# Side-chain replacements in a nanobody against FlgN

The target was the flagellar protein FlgN from Bacilli.

Target sequence: MSIQPILASLDSLEKLHRSLLRLANDKTKLIKEGDMIGLDQMLKDEQAHLAAIVQMDKQRQLAVVQYLTDQGRTVTGEPTVADLLDAAPEAEKQQLAEARDRLLHAIHDLKWQNDLNQKLTYQSLQFVNLSLDMVRPRPESMNYSKTEIEGSQKSKDIPTFDTNA

Starting nanobody, numbered sequentially rather than by an antibody scheme: QVQLQESGGGSVQAGGSLKLSCAASGRLSDDSLIGWFRQAPGQDREFVATIFYDGQALYADSVKGRFTISRDNAKNTGYLQMNSLKPEDTAVYYCAAIELSPSRDSSSKMYWGQGTQVTVSS

In silico complex, binder last:
């Protein structure tokens, strides 16, 4: 059984998010110049990218369901990349994890750029949050809960203290 | 620079059929999508269908089962067969192409046609 359809869909999702990031980078100049015609065209281009992302994510979900079914697993709900990683042999896990990580990095970069461009990509931000929920492992039930003590961890994710120690 | 040219629009009565074509002036990569979008007056542009280079097609729920998207990669042309047309399908239909892996000249990563009118009468 092949993970290639799943890898292809993850690669396409990454490329779509990277293409949208390139649009978001160009948007800063259009805003500063007050180019309303350019901004209107960019909104149309963004809407087309978002539509393609939604459709490609549906295709990814179907490919994951097909793969898990072919592995003899019962599929309930909407399977995530984490569910797929639990089911896949170790060699396939590495390929899937690398594709997931590239997609997550692209999503993170896009979210950061959209925050800089104000809130023009609110719809894209909501999709990014949904995609992150789908690729992240769900917390275990009540078996393994950690209580973090506030004040010992900075909200900015900078590991400078660890590297200096 | 790729240009897209739509053809095949027009007027039909409800229940009729039309076939739209979208010809690209240059080669689209094997990492490209061709899609159709539509816009009625006063409305946002709406996704209709998209087709990947390998022929996988995805449709909006409102057109699934009635519309069929296809592409001929040798001719750099996409097609939208529209059957069982309804008055609600009346719109300007735009072809789009998205290059997922653009060349190093990235002045534009997406192309739009000028649109073709489709009118469906009751």

All structures and outcomes described here were computed rather than measured, and real binding may differ.

## Ser106 to Gly

Ser106, in the binder's CDR3 loop, had no stable contact with FlgN. All told, the Gly106 mutant was predicted to bind more strongly, and it became the working design. Gly106 only grazed target Arg22, while binder Ser108 gained a hydrogen bond to the backbone of target Ser19. The benefit may therefore have been indirect.

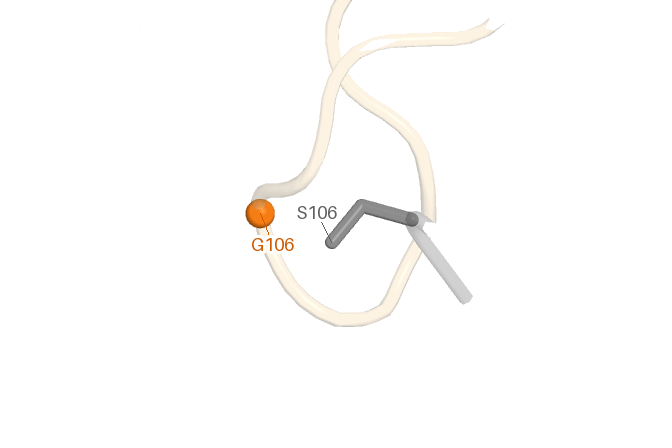
Ser106 to Gly, with the old binder laid onto the new pose and no target residue near enough to draw; close-ups show old side chains in gray, new ones in orange and target residues in blue. These views use one predicted model apiece and draw its polar contacts as dashes; some don't hold up in repeat predictions, and the text doesn't count them.

## Ser101 to Asn and Ser108 to Ala

In CDR3, Ser101 brushed target Arg22, while Ser108 bonded to the backbone of target Ser19 and lay against Leu23. This mutant was a far weaker predicted hit than the working design and was dropped. It could not be placed reliably on FlgN. Loss of the Ser108 hydroxyl was a plausible cause, though the two replacements were not separated.

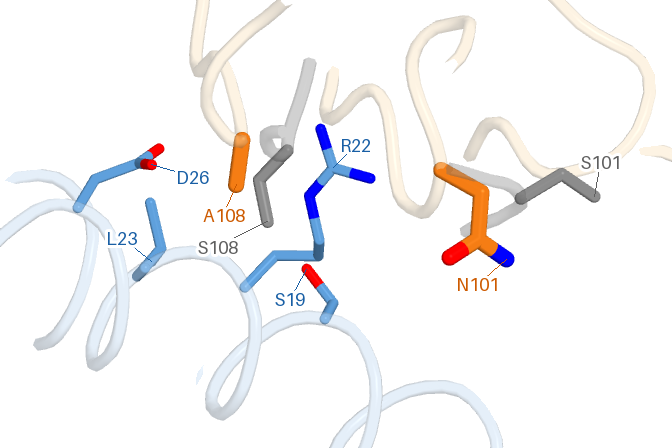
Ser101 to Asn and Ser108 to Ala, with target Ser19, Arg22, Leu23 and Asp26.

## Met110 to Val

Met110 in CDR3 rested against target Asp45 and Ala48. With valine introduced, the predicted verdict for binding was improvement, and the replacement was kept. Val110 retained the Asp45 contact, binder Ile98 now met Ala48, and binder Ser108 gained a hydrogen bond to target Arg22. The shorter side chain may have let the loop settle better against the helices.

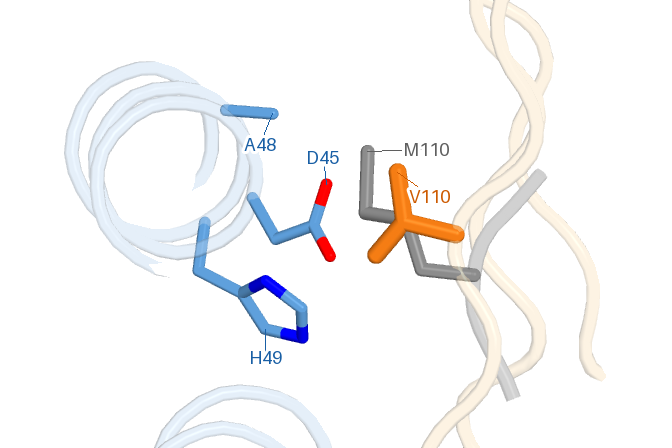
Met110 to Val, with target Asp45, Ala48 and His49.

## Leu33 to Asp and Tyr59 to Phe

Leu33 in CDR1 lightly touched target Leu16 and Ala52, and Tyr59 in CDR2 just reached target Gln55. Overall, the mutant was predicted to bind far more weakly and was not kept. No dependable pose emerged. A carboxylate beside nonpolar target residues was probably costly, but a contribution from Phe59 could not be excluded.

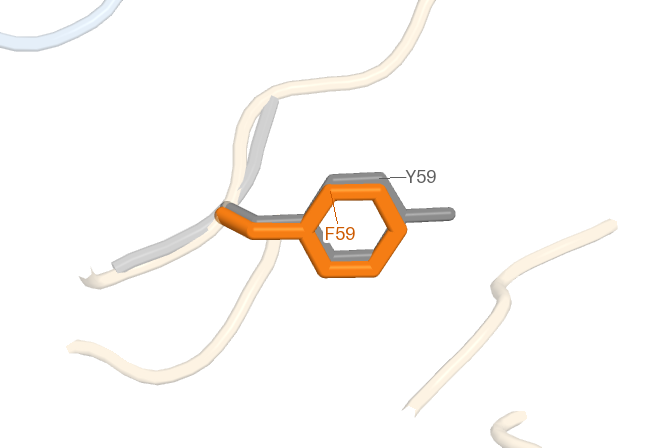
Tyr59 to Phe, with the mutant laid onto the earlier pose and no target residue near enough to draw.

## Leu58 to Val

Leu58 in CDR2 lay against target Gln55, Met56 and Gln59. The binder with valine was a weaker computed hit than the working design, so leucine stayed. Val58 held only the Gln55 contact, suggesting that it was too short to span this stretch of helix.

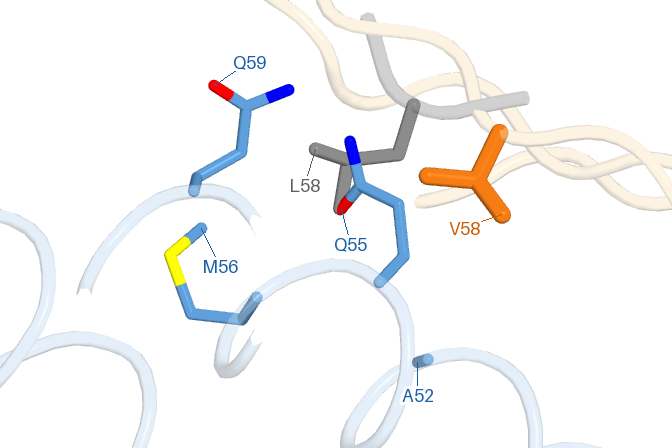
Leu58 to Val, with target Ala52, Gln55, Met56 and Gln59.

## Ser108 to Lys

Ser108 in CDR3 hydrogen-bonded to target Ser19 and Arg22 and sat against Ser19 and Leu23. With lysine introduced, the predicted verdict was impaired binding, and serine was retained. Lys108 made no lasting target contact, although binder Lys109 now reached Leu23. A long, charged side chain apparently could not substitute for a small hydroxyl group, particularly beside a target arginine.

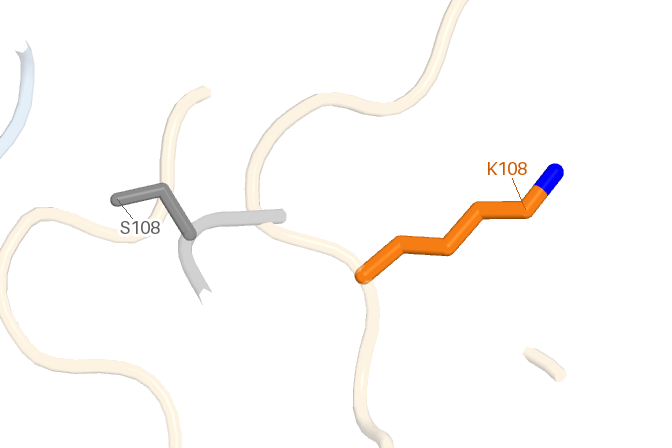
Ser108 to Lys, with the old binder laid onto the new pose and no target residue near enough to draw.

## Asp31 to Leu and Ser108 to His

Asp31 in CDR1 formed a salt bridge with target Lys15, while Ser108 in CDR3 engaged target Ser19, Arg22 and Leu23. Taken together, the replacements were predicted to weaken binding greatly, and neither was kept. The mutant had no reliable placement. Leucine could not pair with a charge, and histidine may have crowded the serine's site; either could have been responsible.

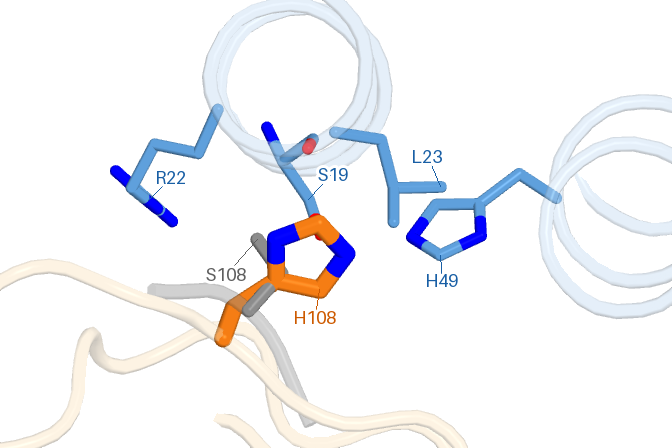
Ser108 to His, with target Ser19, Arg22, Leu23 and His49.

## Ser101 to Gln

Ser101 in CDR3 made only glancing contact with target Arg22. The binder with glutamine was predicted to be a comparable hit to the working design, which stayed unchanged. Gln101 touched Arg22 just as lightly. This tolerance of an amide hinted that Ala108 had been the larger problem in the earlier Asn101 mutant, although asparagine was never tested alone.

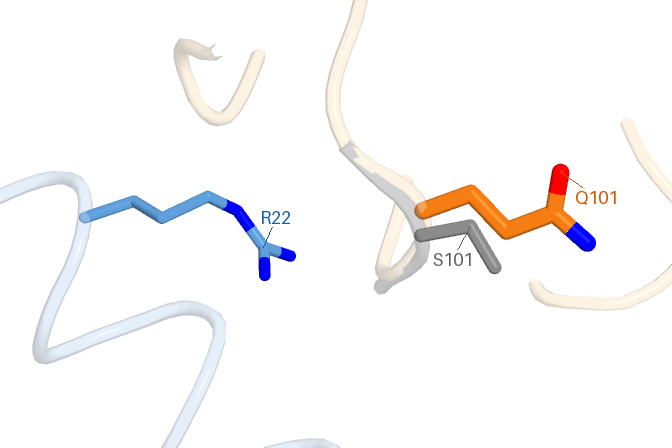
Ser101 to Gln, with target Arg22.

## Leu33 to Tyr and Ser107 to Gly

Leu33 in CDR1 skimmed target Leu16 and Ala52, and Ser107 in CDR3 skimmed target Arg22 and Asp26. With both replacements introduced, the computed verdict for binding was improvement, and both entered the working design.

Tyr33 lay against target Ala52 and Gln55 and hydrogen-bonded to Gln55 and the Ala52 backbone, while Gly107 only grazed Arg22. The pose shifted: binder Asp31 gained a hydrogen bond to target Ser12, binder Phe37 met target Gln47, and binder Arg45 came near the like-charged target Lys44. Binder Phe47, Phe52 and Leu58 lost their respective contacts with target Gln55, Ser12 and Met56. Tyrosine's ring and hydroxyl offered a plausible explanation, but its effect was not isolated from that of Gly107.

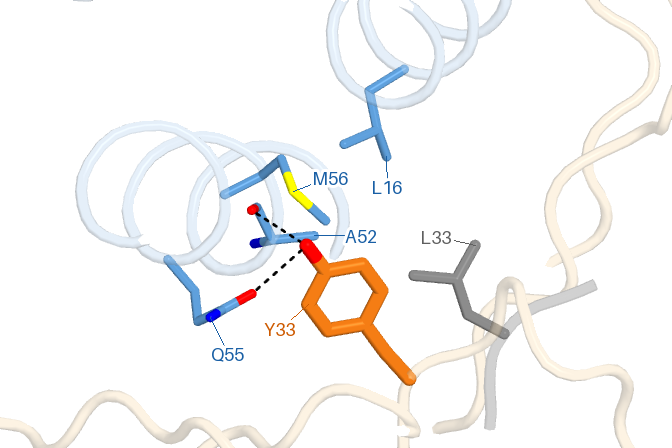
Leu33 to Tyr, with target Leu16, Ala52, Gln55 and Met56.

## Asp54 to Tyr

Asp54 in CDR2 formed a hydrogen bond with target Gln59. All told, the Tyr54 mutant was expected to bind about as well as before, and it was not adopted. Tyr54 found no stable contact, and the bond from binder Asp31 to target Ser12 also disappeared. Neither hydrogen bond seemed essential.

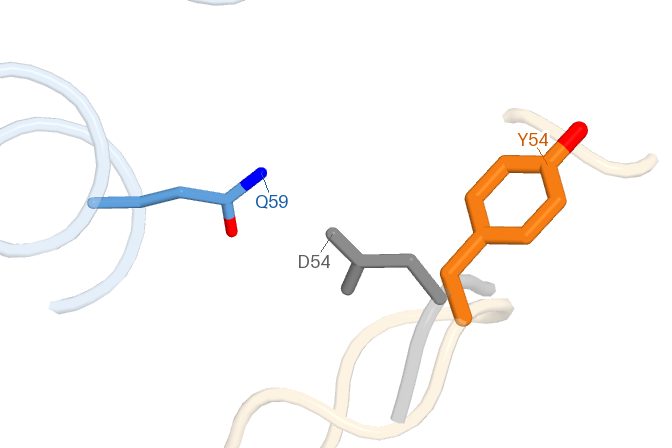
Asp54 to Tyr, with target Gln59.

## Gly106 to Tyr

Gly106 in CDR3 by now hydrogen-bonded through its backbone to target Arg22. The binder with tyrosine was modelled as a comparable hit, and the working design kept glycine. Tyr106 merely brushed Arg22, and binder Ser101 lost its backbone bond to target Lys15. Tolerance of so large a residue argued against small size as the explanation for glycine's earlier benefit.

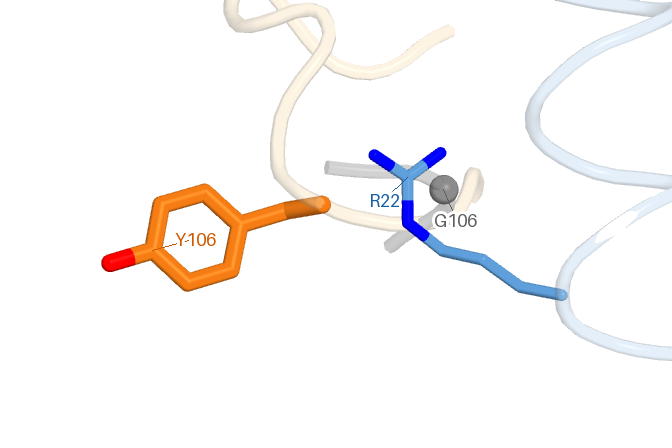
Gly106 to Tyr, with target Arg22 and the old binder laid onto the new pose.

## Leu58 to Phe

Leu58 in CDR2 now rested on target Val54 and Gln55. With phenylalanine introduced, the predicted verdict for binding was essentially no change, and leucine remained. Phe58 touched the same residues. Together with the valine result, this suggested that the position needed sufficient reach but gained nothing from further bulk.

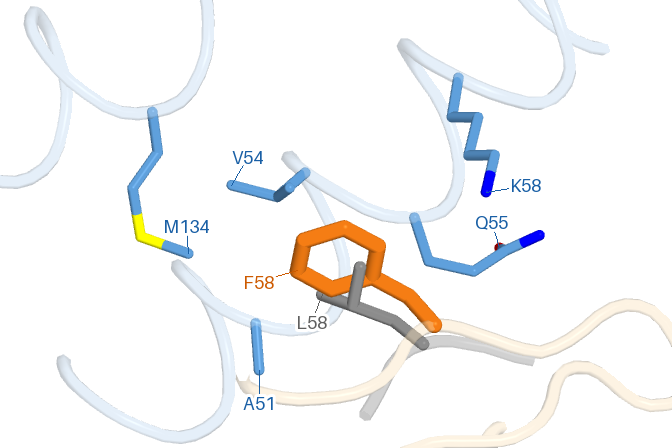
Leu58 to Phe, with target Ala51, Val54, Gln55, Lys58 and Met134.

## Gln56 to Glu and Ile98 to Gly

Gln56 in CDR2 lay against target Gln59, and Ile98 in CDR3 covered target Ala48. On balance, the mutant was predicted to bind far more weakly, and it was discarded. Glu56 scarcely reached Gln59, and Gly98 had no lasting contact. In a shifted pose, binder Tyr33 traded its bonds to target Ala52 and Gln55 for contacts with Ala48 and His49, including a hydrogen bond to the latter. Removing the isoleucine may have left a gap that disturbed the interface, though the new charge at position 56 could also have mattered.

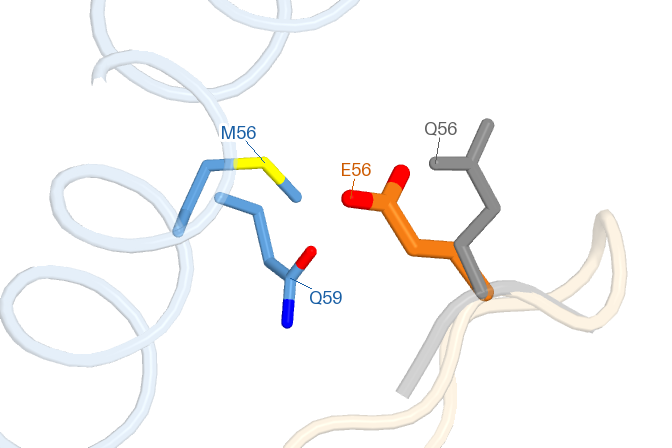
Gln56 to Glu, with target Met56 and Gln59 and the old binder laid onto the new pose.

## Leu100 to Ala and Pro102 to Ala

In CDR3, Leu100 sat against target Ser12 and Leu16, while Pro102 grazed target Lys15. The binder with both alanines was a weaker predicted hit than the working design and was set aside. Ala100 kept only Leu16, and Ala102 had no stable contact. Binder Tyr33 met target Leu16 and Met56 but lost its hydrogen bonds, and binder Asp31 lost its bond to Ser12. Binder Gln56 gained a backbone bond to target Gln55. Reduced nonpolar contact, a looser loop without proline, or both may have caused the decline.

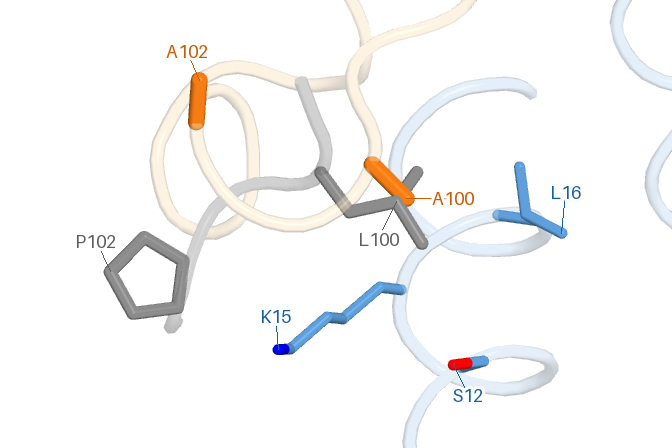
Leu100 to Ala and Pro102 to Ala, with target Ser12, Lys15 and Leu16.

## Ile98 to Pro

Ile98, near the start of CDR3, contacted target Ala48. With proline introduced, the computed verdict for binding was severe impairment, so isoleucine stayed. No trustworthy pose was obtained. Proline restricts the backbone and lacks an amide hydrogen, so it may have distorted the base of the loop while also, like glycine, giving up isoleucine's packing.

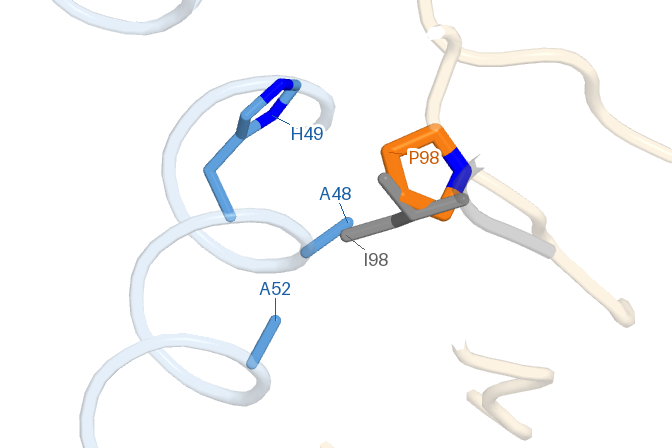
Ile98 to Pro, with target Ala48, His49 and Ala52.

## Tyr33 to Asp and Gly106 to Ala

Tyr33 in CDR1 both lay against and hydrogen-bonded to target Ala52 and Gln55, and the backbone of Gly106 in CDR3 bonded to target Arg22. All told, this mutant was predicted to bind far more weakly and was dropped. Its position on FlgN was uncertain. Since position 106 had tolerated tyrosine and both Asp33 mutants fared badly, aspartate was the likelier cause, although it was never isolated.

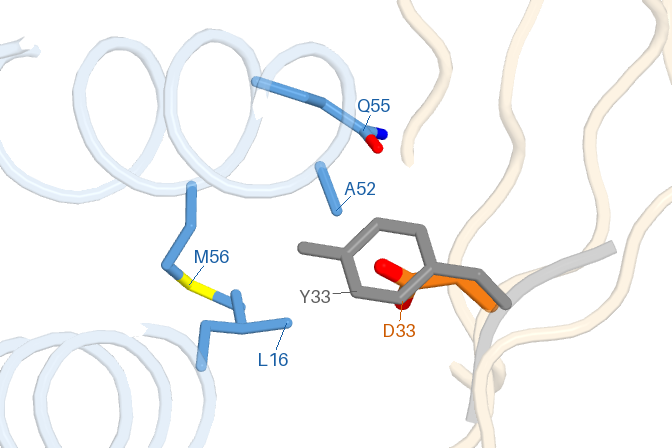
Tyr33 to Asp, with target Leu16, Ala52, Gln55 and Met56.

## Tyr33 to Arg and Thr50 to Lys

Tyr33 in CDR1 engaged target Ala52 and Gln55, while Thr50 in CDR2 rested on target Ala51. The binder with both replacements was a far weaker predicted hit, leaving the working design unchanged. No credible pose was found. Long, positively charged side chains probably suited this alanine-rich surface poorly, but their separate effects were unknown.

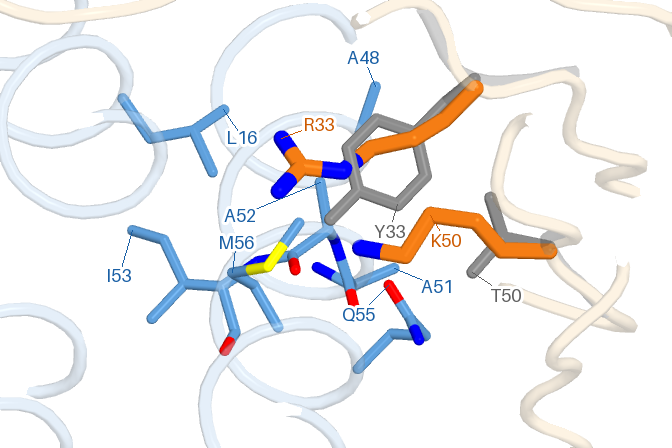
Tyr33 to Arg and Thr50 to Lys, with the mutant laid onto the earlier pose and target residues including Ala48, Ala51, Ala52 and Gln55.

## Ala57 to Ile and Arg104 to Ser

Ala57 in CDR2 lightly touched target Gln55 and Lys58. Arg104 in CDR3 formed salt bridges with target Asp11 and Glu14 and lay against the like-charged target Arg102. With both replacements introduced, the predicted verdict was greatly impaired binding, and neither was kept. Ile57 only grazed Gln55, and Ser104 had no lasting contact. Binder Tyr33 also lost its bond to Gln55, and binder Thr50 its contact with target Ala51. The missing salt bridges were a likely cause, though added bulk at position 57 may have contributed.

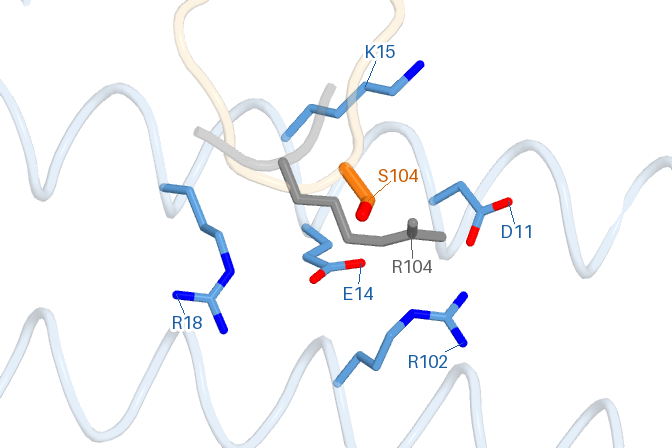
Arg104 to Ser, with target Asp11, Glu14, Lys15, Arg18 and Arg102.

## The final design: Tyr33, Gly106, Gly107 and Val110

The best design combined Leu33 to Tyr, Ser106 to Gly, Ser107 to Gly and Met110 to Val. It was predicted to bind far better than the starting nanobody, and its interface was modelled with confidence.

Final sequence: QVQLQESGGGSVQAGGSLKLSCAASGRLSDDSYIGWFRQAPGQDREFVATIFYDGQALYADSVKGRFTISRDNAKNTGYLQMNSLKPEDTAVYYCAAIELSPSRDGGSKVYWGQGTQVTVSS

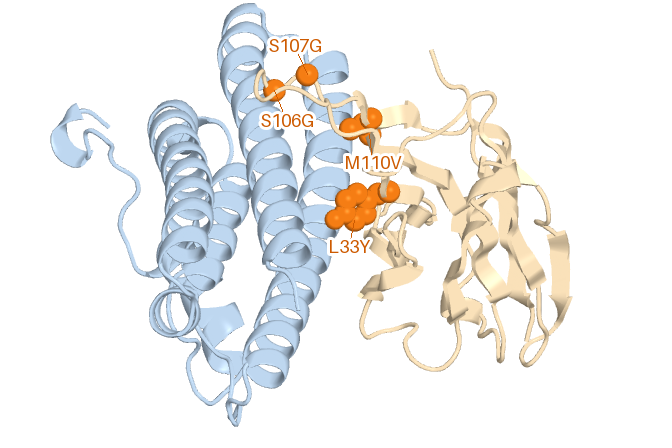
The final complex, with FlgN in pale blue, the binder in pale orange and side chains that differ from the start as orange spheres.

## What the predictions favored

The predictions favored an uncharged, largely nonpolar binder surface over target Ala48, Ala51, Ala52, Val54 and Met56. Binder Phe37, Phe47, Thr50, Phe52, Leu58 and Ile98 supplied it, with Tyr33 adding both packing and hydrogen bonds. Nearby, binder Leu100 covered target Leu16. Position 58 suited leucine or phenylalanine, and position 110 suited valine over methionine.

Around that core, the favored design paired opposite charges: binder Asp31 with target Lys15, and binder Arg104 with target Asp11 and Glu14. Both were changed only in double mutants, so their importance remained an inference. Serine was preferred at binder position 108 in every comparison, although it was not among the main contacts of the final pose. Positions 54, 101 and 106 each tolerated a larger residue without gain.

The predictions disfavored valine at binder position 58, proline at 98 and lysine at 108. With less certainty, because the replacements came in pairs, they also argued against charge at 33 or 50 and against trimming the side chains at 98, 100 or 104.